User: The target is a HAD family hydrolase from Planctomycetota.

Target sequence: MNIAFDIDDTITRHPVFFALVSQALVQAGHRVLILTFRDEHYRETTEADLHTWGITYDQLICWSMETCDLADIDTWKAEECRRHGVDVFFEDDPDVLARVDAATVCFMPFGSVSKSQKWNLTTARR

Starting minibinder: MKRKISSGKLMAILNYYFLKNEPLFEEAARLARDGARAEEGEELYEELKRILRRDLIAWLEENGYEYDEEEVDEDIEDVVRVFREQNA

Predicted starting complex, target first:
Amino acid sequence: MNIAFDIDDTITRHPVFFALVSQALVQAGHRVLILTFRDEHYRETTEADLHTWGITYDQLICWSMETCDLADIDTWKAEECRRHGVDVFFEDDPDVLARVDAATVCFMPFGSVSKSQKWNLTTARR
Amino acid sequence: MKRKISSGKLMAILNYYFLKNEPLFEEAARLARDGARAEEGEELYEELKRILRRDLIAWLEENGYEYDEEEVDEDIEDVVRVFREQNA
């Protein structure tokens, strides 16, 4: 299967859990995708954070202000799920999830091991 | 009924408006490093923060999101502070 994870307020709520799940899925022969609004400009910083948390993934898919229109911000992830054949998607944004095809199994995480720290482009370790 | 914006989405929108003004942020940094013109640099940073705030709030309101003005101001200050540190 193809399983996609959002980063902010998804992986970051429970990084130990998502590290374990991502590793188990890849070991079982599934494909793990990371699908994030963290801009393509900050790809290296995003990859460093994923490695620090221990996330195992096959592909990182980033939003890009250069190629993506803000008018599509609620539909972009749903289109990427369709394009990549995503079977399962973990995402915290209900407006995004509302646009995902009904055939995709969606999970919205709750709870957090710590208070959410807001991410921004400058604190993502440029 | 207003809804809460996700953290990732908010930062994508703030990043969009910041990057639209990046040449002016670079000018503010240059001025701030020039001792004779440092006050002009500080004034430009303050104007750019006002522009970011105006544009971000306008977008949130147009799209029906609730927001806390103090939290918006804190997010903008954080982005600008880190930019200034990286361009000092």
């Amino acid at each position: 299967m193809n399983i996609a994870f959002d980063i902010d307020d998804t992986i970051t709520r429970h990084p130990v859990f998502f590290a374990l799940v991502s590793q188990a899925l890849v070991q079982a022969g599934h494909r793990v995708l990371i699908l994030t609004f963290r801009d393509e400009h900050y790809r290296e910083t995003t990859e460093a954070d994923l490695h620090t948390w221990g996330i195992t993934y096959d592909q990182l898919i980033c939003w890009s202000m250069e190629t993506c229109d803000l008018a599509d911000i609620d539909t972009w992830k749903a289109e990427e799920c369709r394009r990549h054949g995503v079977d399962v998607f973990f995402e915290d944004d209900p407006d995004v999830l509302a646009r995902v095809d009904a055939a995709t199994v969606c999970f919205m995480p709750f709870g957090s091991v710590s208070k959410s720290q807001k991410w921004n482009l400058t604190t993502a370790r440029r | 009924m207003k809804r809460k914006i996700s953290s990732g989405k908010l930062m994508a929108i703030l990043n969009y408006y910041f990057l639209k003004n990046e040449p002016l942020f670079e000018e503010a940094a240059r001025l701030a490093r020039d001792g004779a013109r440092a006050e002009e640099g500080e004034e430009l940073y303050e104007e750019l923060k006002r522009i970011l705030r105006r544009d971000l709030i306008a977008w949130l309101e147009e799209n029906g999101y609730e927001y806390d003005e103090e939290e918006v101001d804190e997010d903008i200050e954080d982005v600008v502070r880190v930019f200034r540190e990286q361009n000092a």

Model: All structures and binding effects here are computed, not measured.

User: The first trial changes the binder's valine 82 to serine and glutamine 86 to glutamate. Both graze the target's Thr122. How does predicted affinity change?

Model: It holds roughly steady. Both new residues rest against Thr122, apparently adding little. The starting design stays.

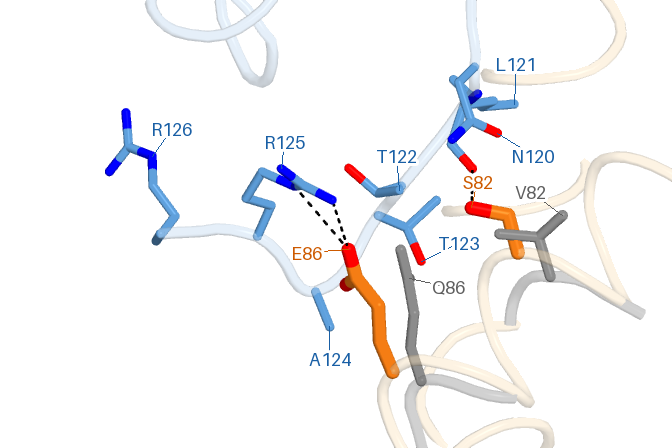
Valine 82 to serine and glutamine 86 to glutamate near Thr122, with old side chains gray, new ones orange and target residues blue. Throughout, dashed lines are the polar contacts of just the one model drawn; the text counts only contacts that most of the models share.

User: Could serine 6 to arginine and lysine 9 to tyrosine loosen the grip? Ser6 hydrogen-bonds to the target's Asp93; Lys9 touches Phe37 and Ile73 and forms salt bridges with Asp74, Asp93 and Asp95.

Model: Yes, the predicted grip loosens sharply. Arg6 pairs with Asp93, but neutral Tyr9 loses lysine's salt bridges, probably leaving that acidic cluster poorly compensated.

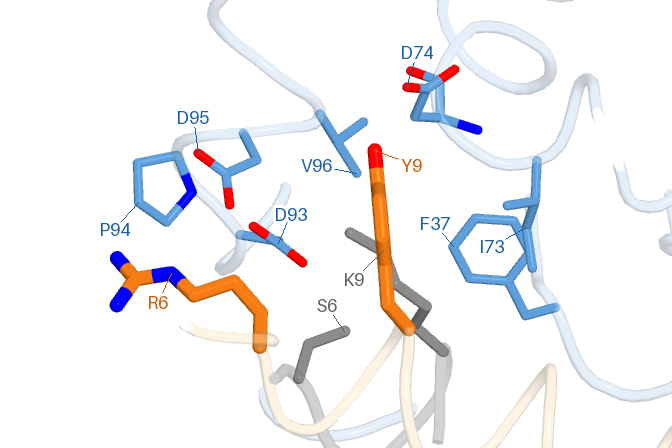
Serine 6 to arginine and lysine 9 to tyrosine beside target Asp74, Asp93 and Asp95.

User: What happens with glutamate 71 to aspartate and valine 79 to isoleucine? Glu71 brushes the target's Lys118, and Val79 brushes Asn120 and Thr122.

Model: Predicted binding is roughly unchanged, so neither is kept. Asp71 has no lasting contact, while Ile79 reaches Leu121. Both positions seem peripheral.

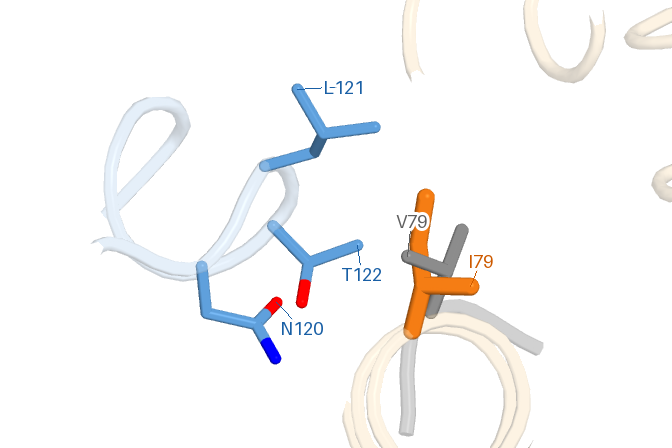
Valine 79 to isoleucine near target Leu121.

User: Is the binder improved by serine 6 to glutamate, lysine 9 to glutamine and glutamate 71 to alanine? These contact the target's Asp93, acidic cluster and Lys118, respectively.

Model: It appears not; predicted binding is far worse. The binder's placement is too uncertain to read contacts. Adding negative charge and removing positive charge beside the aspartates is a plausible cause.

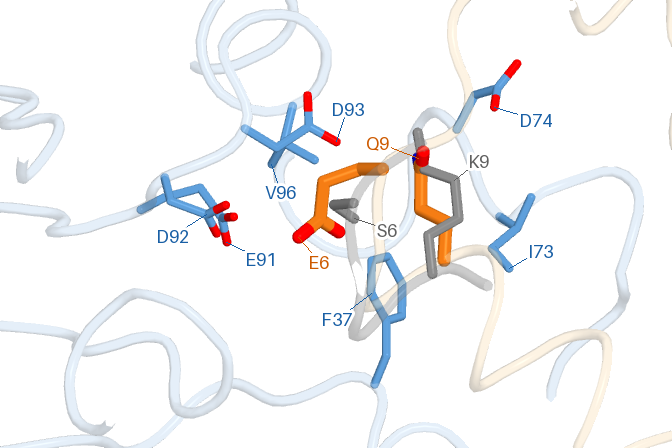
Serine 6 to glutamate and lysine 9 to glutamine near target Asp74 and Asp93.

User: What's the likely effect of methionine 11 to tyrosine, leucine 19 to phenylalanine and tryptophan 59 to tyrosine? Met11 lies against the target's Trp119, Leu19 against Met65, and Trp59 skims Leu70 and Ile73.

Model: Likely a gain in binding, making this the best design so far. The binder shifts, and Tyr11 meets Arg38, Tyr42, Trp119 and Leu121, while the other two keep their partners. The ring's broader packing may help, though no replacement is isolated.

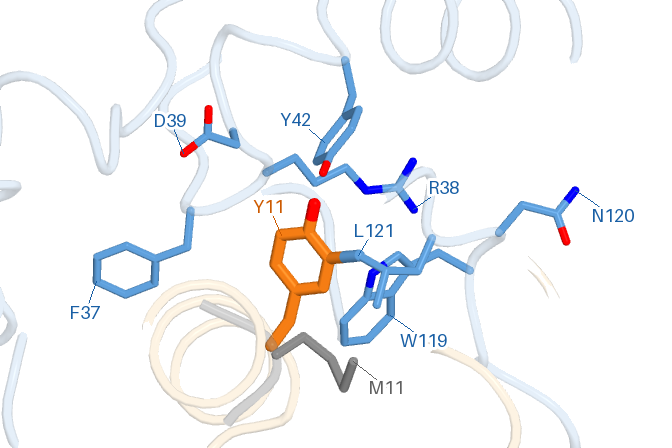
Methionine 11 to tyrosine among target Arg38, Tyr42, Trp119 and Leu121.

User: From there, describe the effect of asparagine 15 to serine and leucine 44 to phenylalanine. Asn15 grazes the target's Asp39, Tyr42 and Met65; Leu44 has no stable contact.

Model: Predicted affinity rises, and both are carried forward. Ser15 settles against Asp39, while Phe44 stays off the interface. The binder shifts again, bringing its Phe19 to His41 and its Asp78 to Trp119. A smaller residue at 15 may allow closer seating.

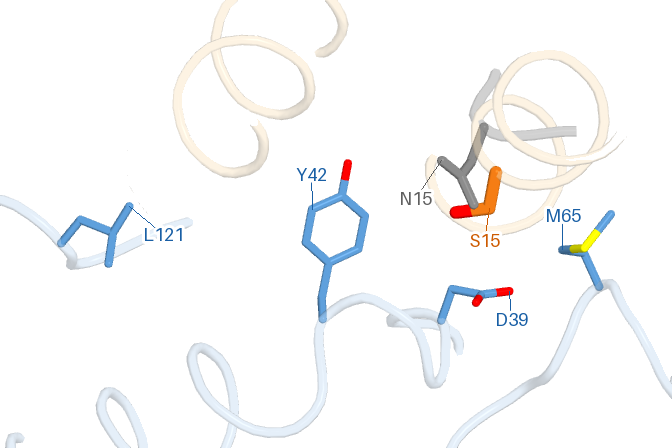
Asparagine 15 to serine near target Asp39, Tyr42 and Met65.

User: Could alanine 12 to isoleucine and tyrosine 16 to isoleucine cost some grip? Ala12 sits against the target's Phe37 and Trp63, and Tyr16 against Leu70.

Model: Yes, the modelled grip is much looser. Both keep their partners and Ile12 adds Ile73, but the binder moves, losing its Ser15 and Asp78 contacts. Extra bulk at 12 may wedge the helix away.

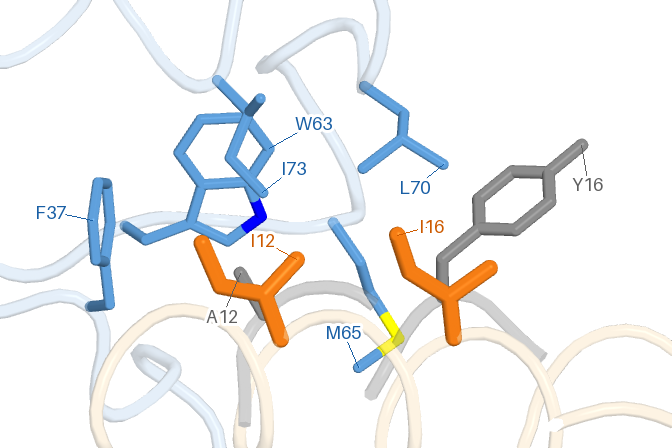
Alanine 12 and tyrosine 16, each to isoleucine, near target Phe37, Trp63 and Leu70.

User: What if we go with serine 7 to aspartate, tyrosine 16 to phenylalanine and phenylalanine 18 to glutamine? Ser7 hydrogen-bonds to the target's Asp9 and Lys118, Tyr16 touches Leu70, and Phe18 skims Tyr42.

Model: Predicted binding gets much weaker. Phe16 retains Leu70 and Gln18 hydrogen-bonds to Tyr42, but Asp7 loses serine's bonds and sits near Asp9. Repulsion may explain why the binder shifts and its Tyr11 leaves Trp119.

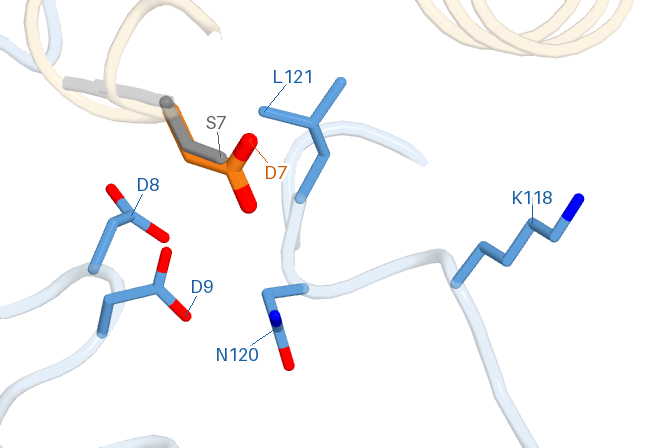
Serine 7 to aspartate near target Asp8, Asp9 and Lys118.

User: Do leucine 10 to lysine and phenylalanine 25 to tyrosine improve the binder? Leu10 has no steady contact, and Phe25 just brushes the target's His41.

Model: It appears so in the predictions, and this becomes the best design so far. Neither new residue steadily touches the target, so contacts don't explain the gain.

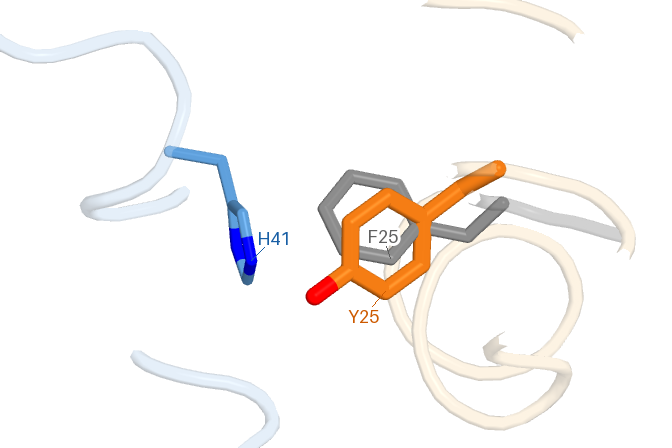
Phenylalanine 25 to tyrosine near target His41.

User: What should we expect from arginine 3 to glutamine, phenylalanine 19 to tyrosine and aspartate 75 to tyrosine? Arg3 pairs with the target's Asp74 and Asp75 with its Lys118; Phe19 contacts His41, Tyr42 and Met65.

Model: Likely a large loss in binding. Tyr19 keeps those neighbours and Tyr75 finds Trp119, but Gln3 only grazes Asp95. Both salt bridges disappear, which packing probably cannot offset.

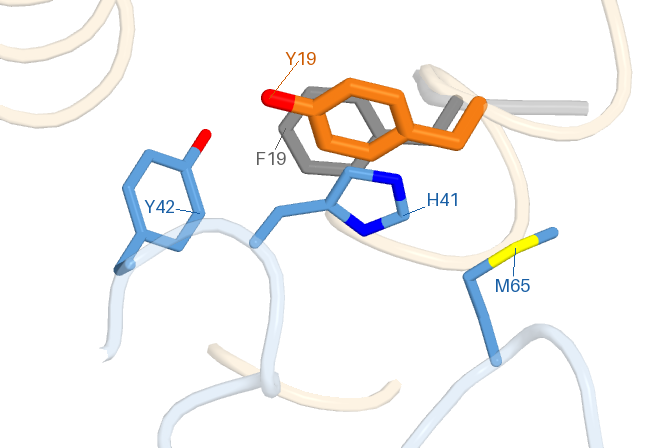
Phenylalanine 19 to tyrosine beside target His41, Tyr42 and Met65.

User: Describe the effect of tyrosine 11 to glutamate and alanine 12 to serine. Tyr11 touches the target's Asp8 and Trp119, hydrogen-bonding to the latter; Ala12 touches Phe37 and Trp63.

Model: Predicted affinity falls steeply. Glu11 and Ser12 hydrogen-bond to the backbones of Asn120 and Phe37, respectively, but the binder shifts. Negative charge beside Asp8 and lost nonpolar packing at 12 probably outweigh those bonds.

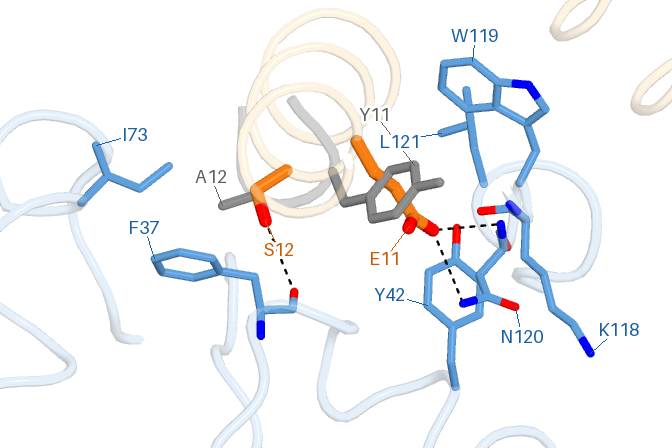
Tyrosine 11 to glutamate and alanine 12 to serine near target Phe37, Trp119 and Asn120.

User: Could lysine 9 to leucine and aspartate 75 to glutamate loosen the grip? Lys9 pairs with the target's acidic cluster, and Asp75 with Lys118.

Model: Yes, the predicted grip loosens. Leu9 still meets Phe37 and Ile73, while Glu75 hardly reaches Lys118. Both positions lose their salt bridges, suggesting that greasy contact alone is insufficient.

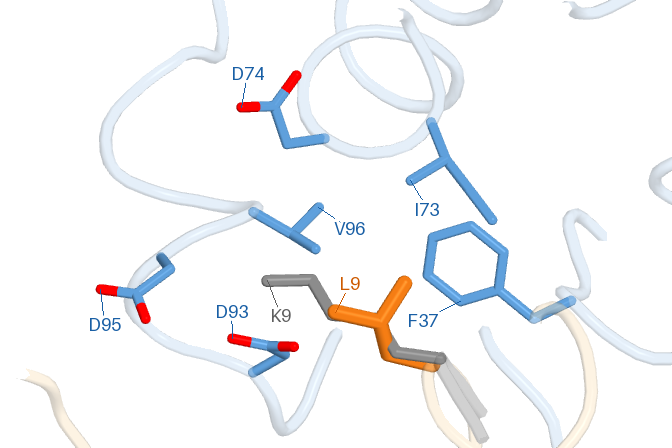
Lysine 9 to leucine near target Phe37, Ile73 and Asp74.

User: What happens with serine 15 to phenylalanine and glutamate 85 to aspartate? Ser15 touches the target's Asp39, and Glu85 its Leu121 and Thr122.

Model: Modelled binding gets weaker. Phe15 adds Tyr42, while the shorter Asp85 trades its partners for Thr123. Crowding at 15 or reduced reach at 85 could be responsible.

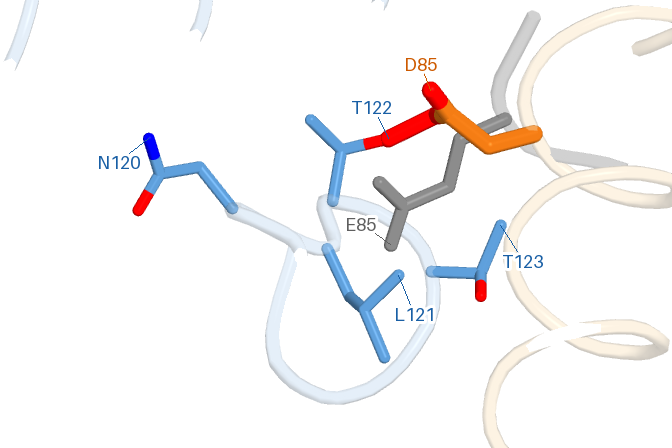
Glutamate 85 to aspartate near target Leu121, Thr122 and Thr123.

User: Is the binder improved by serine 15 to glycine and phenylalanine 19 to glutamine? Ser15 meets the target's Asp39; Phe19 meets His41, Tyr42 and Met65.

Model: It appears not; predicted binding worsens. Gly15 merely skims Met65, and Gln19 keeps only Met65. Packing thins, and glycine may also destabilize the helix.

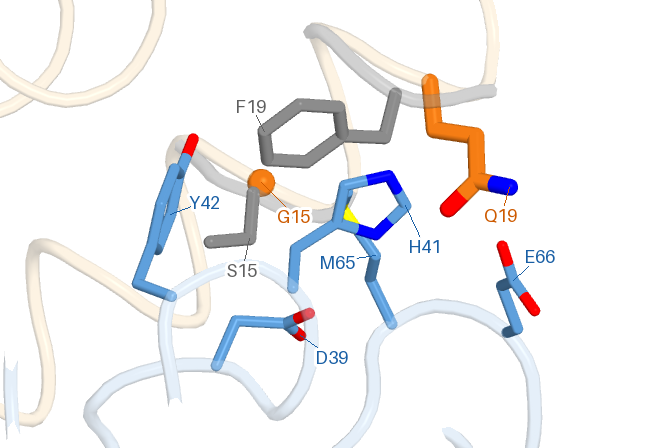
Serine 15 to glycine and phenylalanine 19 to glutamine near target Asp39, His41, Tyr42 and Met65.

User: What's the likely effect of lysine 9 to arginine and phenylalanine 19 to leucine? Lys9 spans the target's Phe37, Ile73 and acidic cluster, while Phe19 rests on His41, Tyr42 and Met65.

Model: Likely a loss in binding. Leu19 keeps those partners and adds Asp39. Arg9 retains Ile73, Asp74 and Asp93 but loses Phe37 and Asp95, so shape may matter alongside charge.

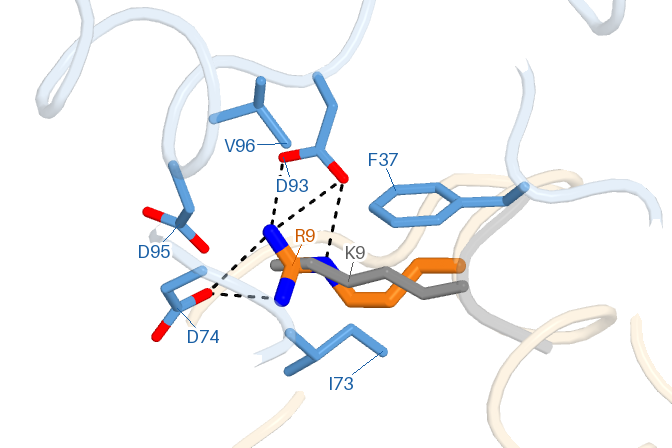
Lysine 9 to arginine among target Phe37, Asp74, Asp93 and Asp95.

User: Describe the effect of glycine 8 to alanine and glutamate 85 to arginine. Gly8 grazes the target's Phe37; Glu85 lies along Leu121 and Thr122.

Model: Predicted affinity falls. Ala8 presses against Phe37, Arg85 only brushes Leu121, and the binder's Tyr11 loses its hydrogen bond to Trp119. Either the added methyl or the charge reversal may disturb the fit.

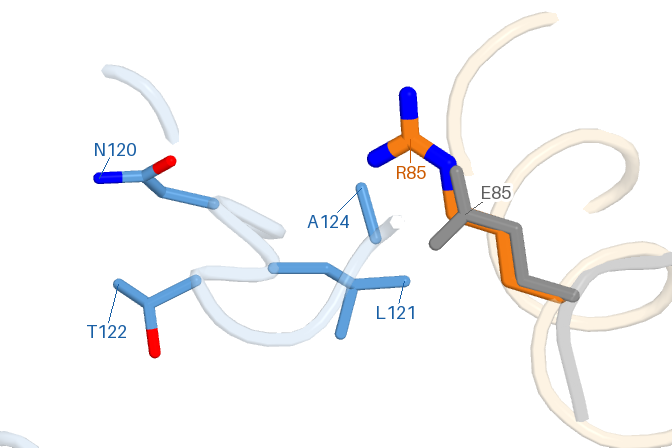
Glutamate 85 to arginine near target Leu121 and Thr122.

User: Which design is best overall, and what does this target want?

Model: The design from the ninth trial is predicted to bind far better than the start. It carries Lys10, Tyr11, Ser15, Phe19, Tyr25, Phe44 and Tyr59.

Final sequence: MKRKISSGKKYAILSYYFFKNEPLYEEAARLARDGARAEEGEEFYEELKRILRRDLIAYLEENGYEYDEEEVDEDIEDVVRVFREQNA

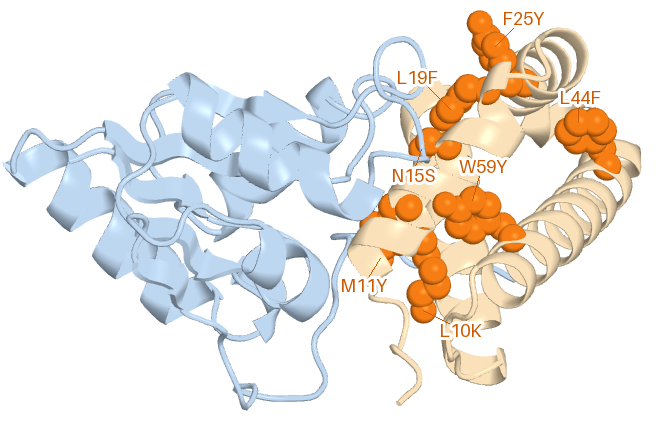
The final complex, with the target pale blue, the binder pale orange and side chains differing from the start as orange spheres.

Every trial combines replacements, so individual roles are inferred. The predictions favor an interface carried mainly by the binder's first helix. Lysine at 9 suits the target's Asp74, Asp93 and Asp95, supported by the binder's Arg3 and hydrogen-bonding serines at 6 and 7. Aromatic rings suit 11 against the target's Trp119, 16 against Leu70, and 19 against His41, Tyr42 and Met65. Small residues fit between them: glycine at 8, alanine at 12 and serine at 15. On the fourth helix, the predictions favor aspartate at 75 for the target's Lys118 and glutamate at 85 along Leu121 and Thr122.

They argue against acids at 6, 7 or 11 near the target's aspartates, bulk at 12 or 15, glycine at 15, and trading salt bridges for packing alone.